Substitutions in a minibinder against RepA

The target is the N-terminus of replication initiator protein A (RepA) from Bacillota.

Target sequence: MNMRQEFTEEQKKLLTPILDYEVDTKGKMSYDNRIWDDKLLVGKEKMVMMFLTGNYSYQYGVSFITMDNLKYILECNTEGEVRNCLNKLERKGYIKQDKVLDRDIFYIKRYIVPEEVYYQE

Starting binder sequence: SDRDRQLRSDLLLFLRVLRKLQRQAAKELGGELAEAVERIRRDFDDAERAIRTSPDPKAARRRLMRALSAFAREIGVRFPFVFN

Modelled complex:
């Protein structure tokens, strides 16, 4: 599987129109059950990885999810608590955080189901 | 074992989140998908029972992930998540 190279600032301009309208869930969510066996992922980190990898766009090579939705899902009181979890995942090498304008995007470094396996379902 | 207990705990935590999403779906989608939403709720009930009582927590995990796949397929999981 080829991991997405980080977007340049020029490439990010191409994402801006899509971020508002075009995240497509199509009713299919892929996941790698090895997340559940990973001892370095603790507490809510496993759930964050499940939702990040499940929201991975093969077209754009990143995952899209908002801080408000993660806060809701994780039952956090503040966005700071969500960001702390994401920062830990980034420090552990599971993701890389980035932004296009004010919108979060996430490069996923582990547990992305290969695209060819995803479509064989 | 300690790994089995941890897996069960992690799966129950995840299931709590999934039930929250399923309840939101029931609230927002109303009657046109009511049967599907109720079927998903029962699937989550079955998965919880398996997580708590099955001697094989990996089989319980498979049951939960199958229920999640059905939820995604029938309700159209929308990320940032299903029903924003």
């Amino acid at each position: 599987m080829n991991m997405r190279q980080e977007f340049t600032e020029e490439q990010k301009k191409l994402l801006t129109p899509i971020l508002d309208y075009e995240v497509d869930t199509k009713g299919k969510m892929s996941y790698d059950n090895r997340i559940w066996d990973d001892k370095l992922l603790v507490g809510k980190e496993k759930m964050v990885m499940m939702f990040l990898t499940g929201n991975y766009s093969y077209q754009y090579g990143v995952s899209f999810i908002t801080m408000d939705n993660l806060k809701y899902i994780l039952e956090c009181n503040t966005e700071g608590e969500v960001r702390n979890c994401l920062n830990k995942l980034e420090r552990k090498g599971y993701i890389k955080q980035d932004k296009v304008l004010d919108r979060d995007i996430f490069y996923i470094k582990r547990y992305i189901v290969p695209e060819e396996v995803y479509y064989q379902e | 074992s300690d790994r089995d207990r941890q897996l069960r705990s992690d799966l129950l935590l995840f299931l709590r989140v999934l039930r929250k999403l399923q309840r939101q779906a029931a609230k927002e989608l109303g009657g046109e998908l009511a049967e599907a939403v109720e079927r998903i709720r029962r699937d989550f009930d079955d998965a919880e029972r398996a997580i708590r009582t099955s001697p094989d927590p990996k089989a319980a995990r498979r049951r939960l992930m199958r229920a999640l796949s059905a939820f995604a397929r029938e309700i159209g999981v929308r990320f940032p998540f299903v029903f924003n």

All structures and binding outcomes here are computational predictions, and none has been measured.

1. The first variant makes R66A in the starting design, which serves as the parent until a variant improves on it. The binder's Arg66, in helix 3, only grazes the target's Tyr31. Predicted binding is essentially unchanged, and the parent is kept. Alanine makes equally slight contact, suggesting that this side chain contributes little.

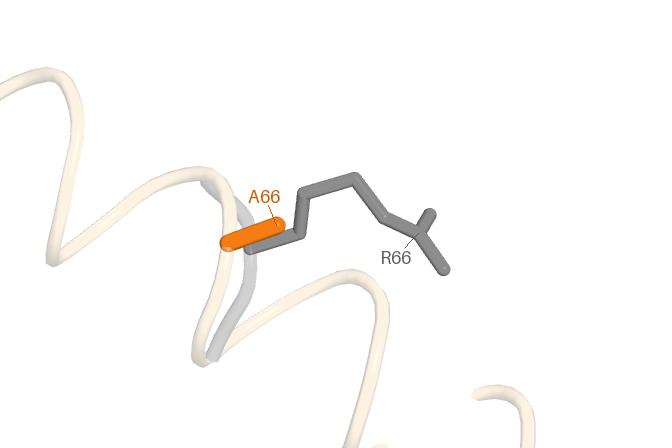
The R66A site has no target residue near enough to draw; close-ups show old side chains in gray, new ones in orange and target residues in blue. The close-ups each come from a single predicted structure, whose polar contacts are dashed; the text counts only contacts that most of the models share.

2. L21W+S69I changes Leu21 in helix 1, which rests against the target's Phe51, and Ser69 in helix 3, which hydrogen-bonds to the target's Tyr31. Predicted affinity is far lower. Tryptophan still meets Phe51, while isoleucine replaces the hydrogen bond with nonpolar contact. Crowding by the larger side chains or loss of the polar bond could be responsible, but the pair does not separate these effects.

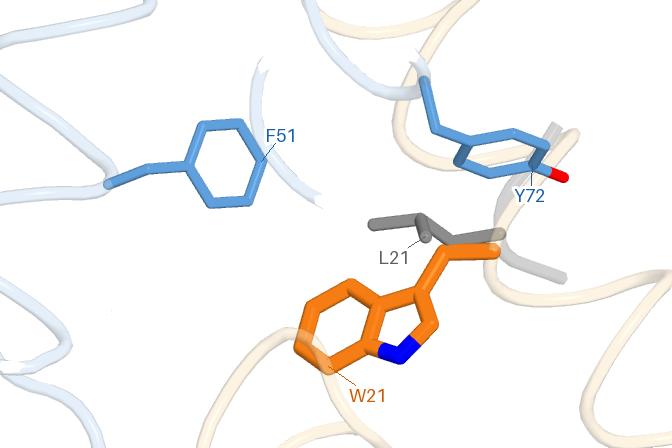
L21W is shown with the target's Phe51 and Tyr72.

3. R16Q replaces a helix 1 arginine that forms a salt bridge with the target's Glu75. The variant is predicted to bind worse. Glutamine still reaches Glu75 through a hydrogen bond, so the likely cost is the missing attraction between opposite charges.

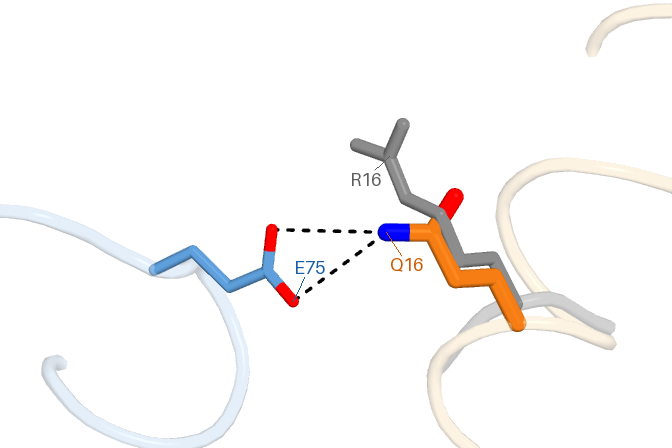
R16Q is shown beside the target's Glu75.

4. L13A+R16K alters the same arginine along with Leu13, a helix 1 residue lying against the target's Met47. The pair is predicted to be tolerated, with no real gain, and is not carried forward. Lysine preserves the salt bridge to Glu75, while alanine hardly reaches Met47. Together with R16Q, this suggests that position 16 needs positive charge more than arginine itself, and that Leu13 is dispensable.

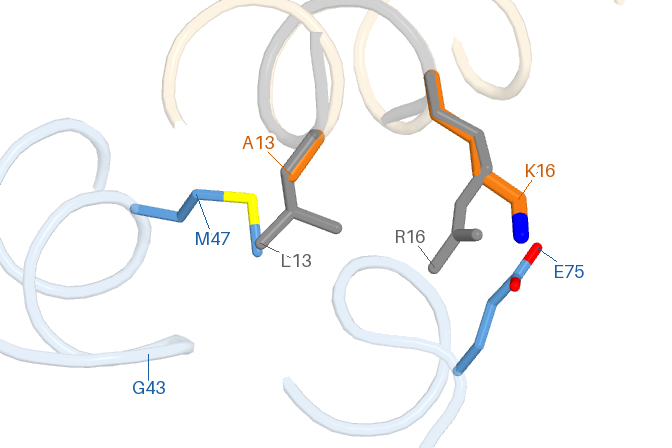
L13A+R16K is shown with the target's Gly43, Met47 and Glu75.

5. F14N changes a helix 1 phenylalanine nestled among the target's Trp36, Met47, Met50 and Phe51. The substitution is predicted to be severely damaging. No reliable binding pose emerges, so new contacts cannot be assigned. A small polar amide probably cannot fill this hydrophobic pocket, and burying it would strip away water without good replacement partners.

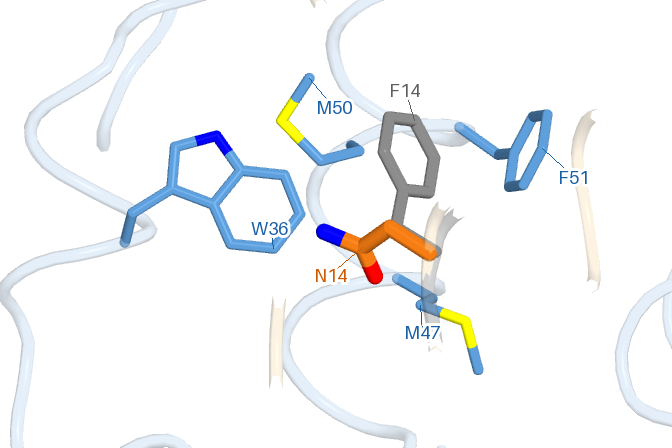
F14N is laid onto the parent's pose, among the target's Trp36, Met47, Met50 and Phe51.

6. K20L removes a helix 1 lysine that lies along the target's Tyr72 and Glu75, hydrogen-bonding to the backbone of the former and pairing its charge with the latter. Predicted binding is greatly reduced, and the binder's placement becomes uncertain. Leucine can mimic the hydrocarbon stem of lysine but not its charged tip, which is probably what this site needs.

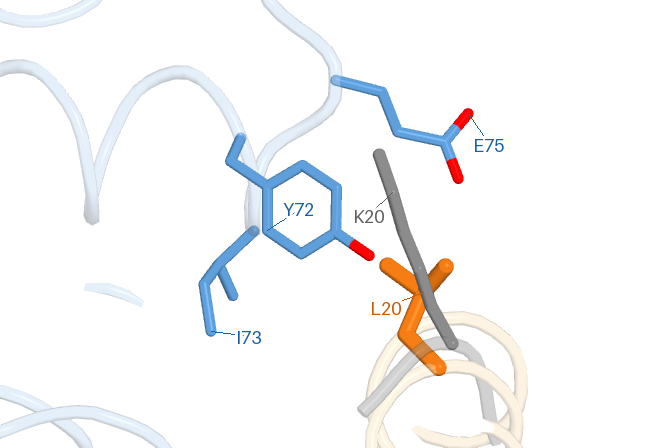
K20L is shown with the target's Tyr72, Ile73 and Glu75.

7. F14V+F81I replaces both the pocket-filling Phe14 and Phe81, a binder loop residue touching the target's Asn69 and Ile73. This variant is predicted to bind far worse, and it yields no trustworthy pose. Both replacements are hydrophobic, so size or aromatic shape seems to matter. F14N makes position 14 a plausible culprit, although the effect of F81I is not isolated.

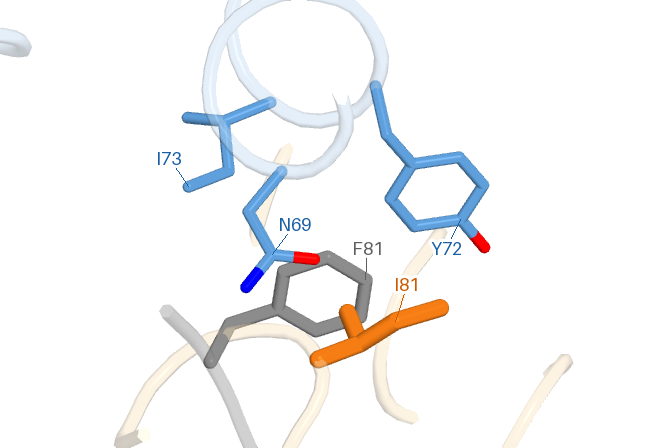
F81I is shown with the target's Asn69, Tyr72 and Ile73.

8. R61Y changes a helix 3 arginine that leans on the target's Asn33 and Trp36 and forms a salt bridge with its Asp37. Predicted affinity is much lower. Tyrosine retains only the Trp36 contact. A rigid, neutral ring may fit poorly here, giving up the polar partners with nothing to compensate.

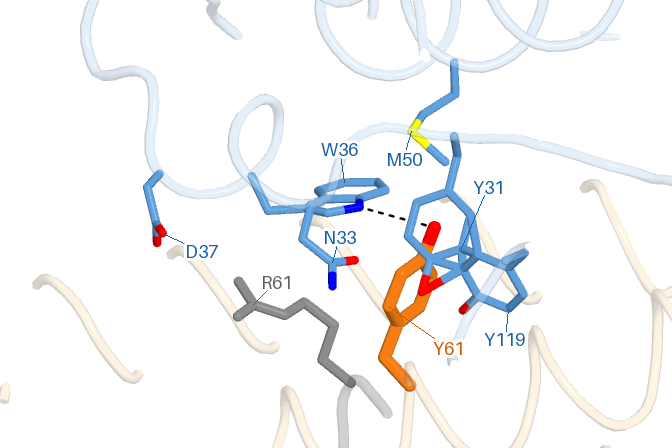
R61Y is shown with nearby target residues, including Asn33, Trp36 and Asp37.

9. L11K+L21Y alters two helix 1 leucines, Leu11 against the target's Trp36 and Leu21 against its Phe51. The combination is predicted to be very harmful. The complex cannot be modelled with confidence. Lysine may bury a charge on a nonpolar surface, and tyrosine may be too bulky at position 21, as tryptophan may have been; either could explain the loss.

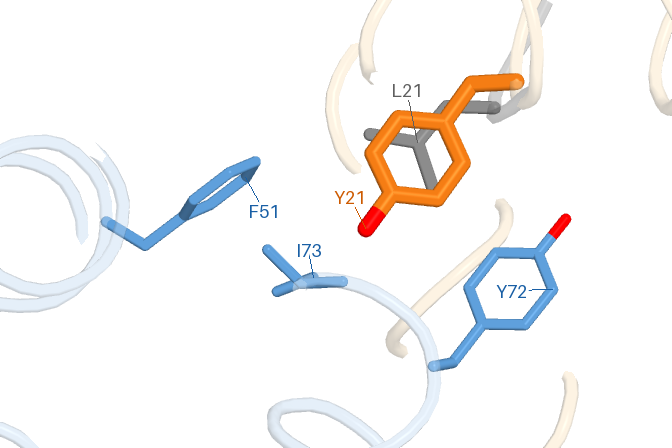
L21Y is shown with the target's Phe51, Tyr72 and Ile73.

10. Q24R+R61Q changes Gln24 in helix 1, which just brushes the target's Tyr72, and Arg61, a partner of the target's Asp37. Predicted binding is improved, and this variant becomes the parent. Arg24 lies against Tyr72, while Gln61 hydrogen-bonds to the target's Asn33 and stays against its Trp36. The binder shifts, so that its Lys58 forms a salt bridge with Asp37 and its Phe83 meets the target's Met29. That replacement bridge may explain why Arg61 can be spared here but not in R61Y, though neither substitution can be credited alone.

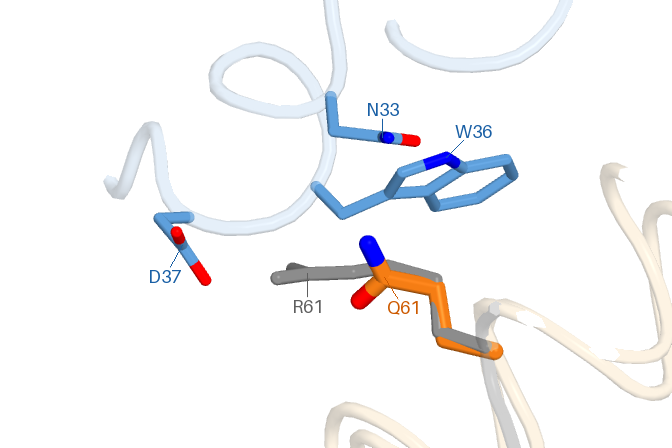
R61Q is shown with the target's Asn33, Trp36 and Asp37.

11. F79P replaces a loop phenylalanine that has no consistent target contact in the new parent. Predicted affinity is higher, so F79P joins Q24R+R61Q in the parent. The backbone of Pro79 hydrogen-bonds to the target's Asn55, and the pose moves again. The binder's Leu18 and Ala72 now reach the target's Phe51 and Gly27, respectively, and its Leu13 switches from target Met47 to Lys44. Binder Lys20 stops packing against target Glu75, and binder Arg73 loses a backbone bond to Gly27. Proline restricts backbone rotation and may hold the loop in a shape that suits the target.

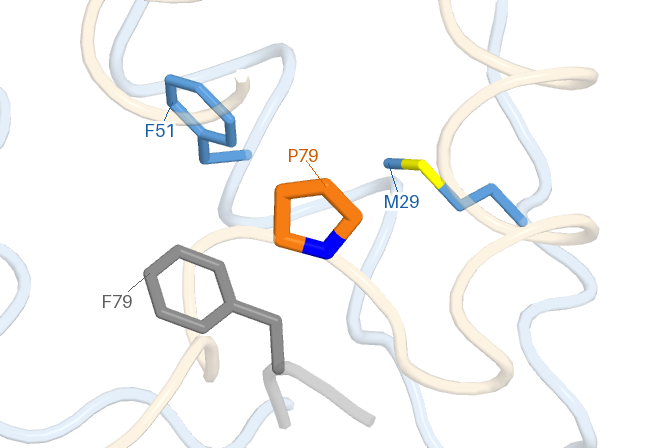
F79P is shown near the target's Met29 and Phe51, with the old binder laid onto the new pose.

12. S69F changes the helix 3 serine, which by now only skims the target's Tyr31. The substitution is predicted to be harmful. The ring does settle against the target's Met29 and Tyr31, but binder Pro80 loses its backbone hydrogen bond to target Asn69, and binder Leu13 returns from target Lys44 to Met47. Extra bulk here may unseat the binder elsewhere.

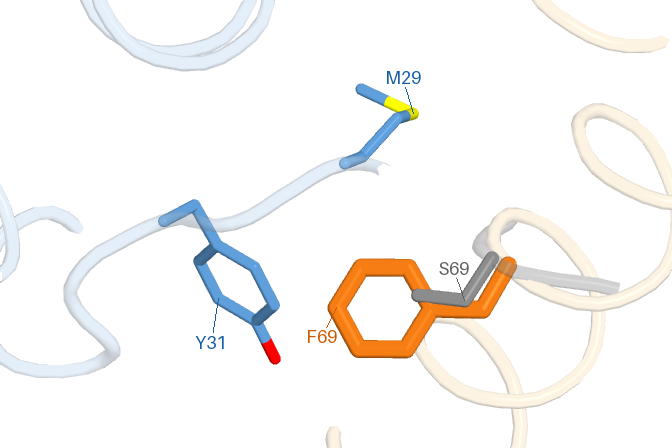
S69F is shown with the target's Met29 and Tyr31.

13. L18F+P80A changes Leu18 in helix 1, which touches the target's Phe51, and Pro80 in the loop. That proline fits against the target's Phe51, Ile65, Asn69 and Ile73, with a backbone bond to Asn69. Predicted binding is sharply reduced. Phe18 touches the target's Met29 as well as Phe51, but the pose shifts and Ala80 ends up against the target's Tyr118, bonded to the backbone of its Met29 and Tyr31. The binder's Met65 also leaves the target's Trp36 and Met50. Displacement of the loop is a likely cause, and either substitution could contribute.

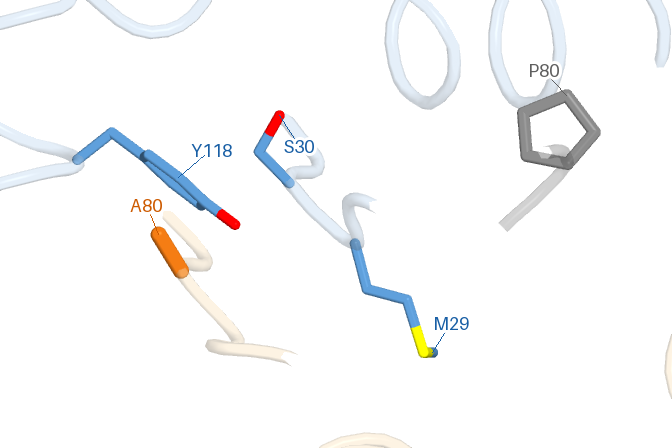
P80A is shown with the target's Met29, Ser30 and Tyr118, with the old binder laid onto the new pose.

14. P79N+F81S replaces Pro79, whose backbone bonds to the target's Asn55, and Phe81, which now rests on the target's Asn55, Phe64 and Ile65. The variant is predicted to bind worse. Asn79 finds no lasting partner, and Ser81 offers a backbone hydrogen bond to the target's Asn69 in place of the aromatic packing. A more flexible loop with less hydrophobic surface plausibly accounts for the decline.

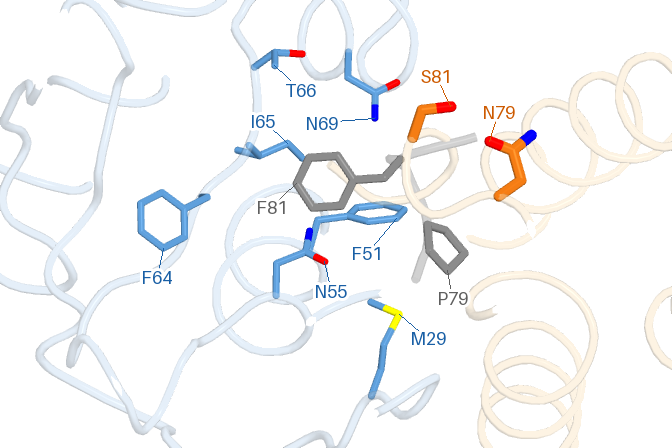
P79N+F81S is shown with target residues including Asn55, Phe64, Ile65 and Asn69.

15. D10E+P79A changes the same proline together with Asp10 in helix 1, which touches the target's Trp36 and forms a salt bridge with its Lys46. Predicted affinity is lower. Glutamate keeps the contacts of aspartate, whereas Ala79 loses the bond to the target's Asn55. In the shifted pose, binder Leu18 and Ala72 leave target Phe51 and Gly27. This fits a shaping role for Pro79, though a cost from D10E cannot be excluded.

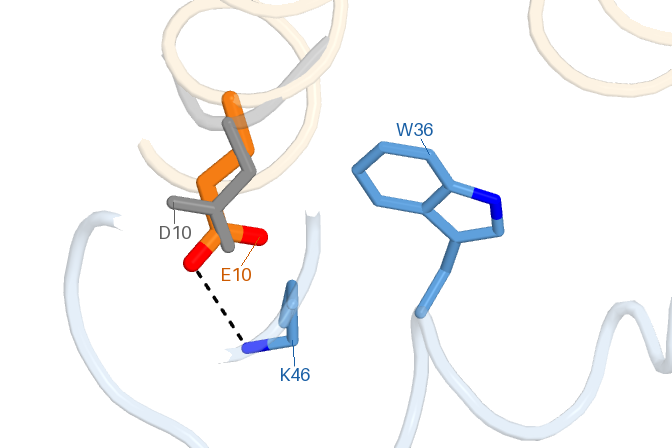
D10E is shown with the target's Trp36 and Lys46.

16. K58R exchanges the helix 3 lysine paired with the target's Asp37 for another positive residue. The substitution is predicted to be damaging. Arginine keeps the salt bridge, so the local contacts do not explain the result. Farther away, the binder's Pro80 loses its bond to the target's Asn69 and its contact with Ile73, which may reflect a subtle change in seating.

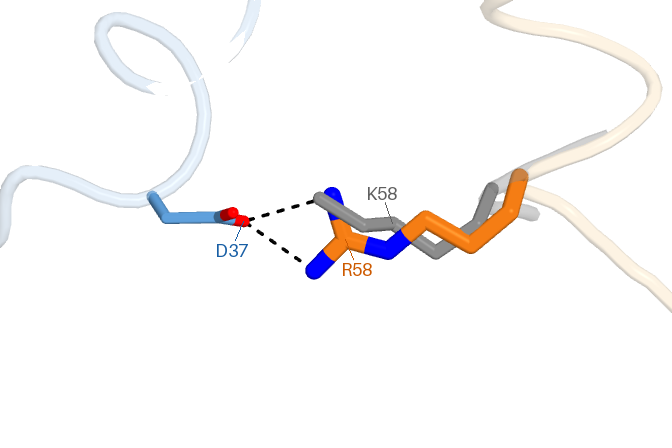
K58R is shown beside the target's Asp37.

17. V17L+P80K changes Val17 in helix 1, which sits on the target's Met47, Phe51 and Ile73, and Pro80, which shares the Phe51 and Ile73 surface. Predicted binding is reduced. Leu17 keeps Met47 and Phe51 but trades Ile73 for the target's Leu74 and Glu75. The pose shifts, and Lys80 bonds to the backbone of the target's Met29 and Tyr31 while touching its Val117 and Tyr118. Ala80 moves similarly, suggesting that proline keeps the loop in place, although neither replacement is tested alone.

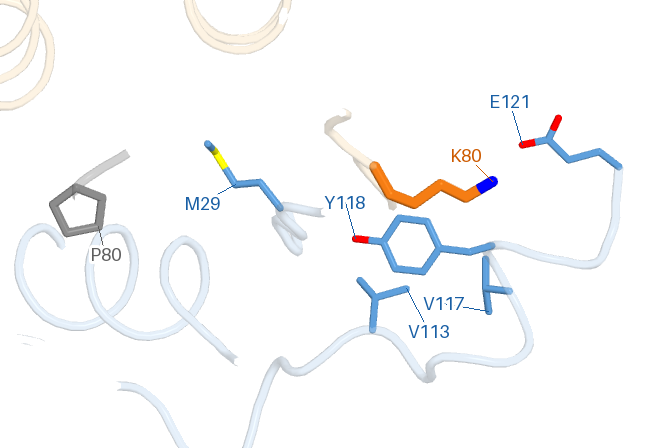
P80K is shown with target residues including Met29, Val117 and Tyr118, with the old binder laid onto the new pose.

The best design overall is variant 11, which carries Q24R+R61Q+F79P. It has a confidently modelled interface and is predicted to bind far better than the starting design.

Final binder sequence: SDRDRQLRSDLLLFLRVLRKLQRRAAKELGGELAEAVERIRRDFDDAERAIRTSPDPKAAQRRLMRALSAFAREIGVRPPFVFN

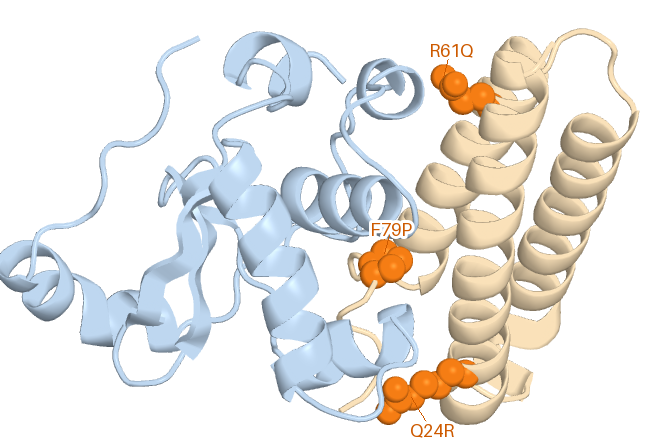
The final complex shows the target in pale blue and the binder in pale orange, with the Q24R+R61Q+F79P side chains as orange spheres.

The predictions favor a binder whose helix 1 presents a closely fitted hydrophobic face to the target's Trp36, Met47, Met50, Phe51 and Ile73. The aromatic ring of binder Phe14 is central, flanked by the aliphatic Leu11, Val17, Leu18 and Leu21. Variants that enlarge these flanking residues or add charge among them are predicted to bind worse, though each carries two substitutions.

Around that core, the predictions favor complementary charges: positive side chains at binder positions 16 and 20 for the target's Glu75, and lysine rather than arginine at 58 for its Asp37, with Asp10 retained opposite its Lys46. Binder Arg24 and Gln61 are favored as a pair.

In the binder's loop, the preferred arrangement is Pro79 and Pro80 followed by aromatic Phe81, set against the target's Asn55, Phe64, Ile65 and Asn69. Binder positions 13 and 66 appear to accept alanine, at least in the starting pose. The changes to avoid for predicted affinity are a small or polar residue at 14, loss of charge at 16 or 20, tyrosine at 61, a bulky hydrophobic residue at 69, and removal of either loop proline.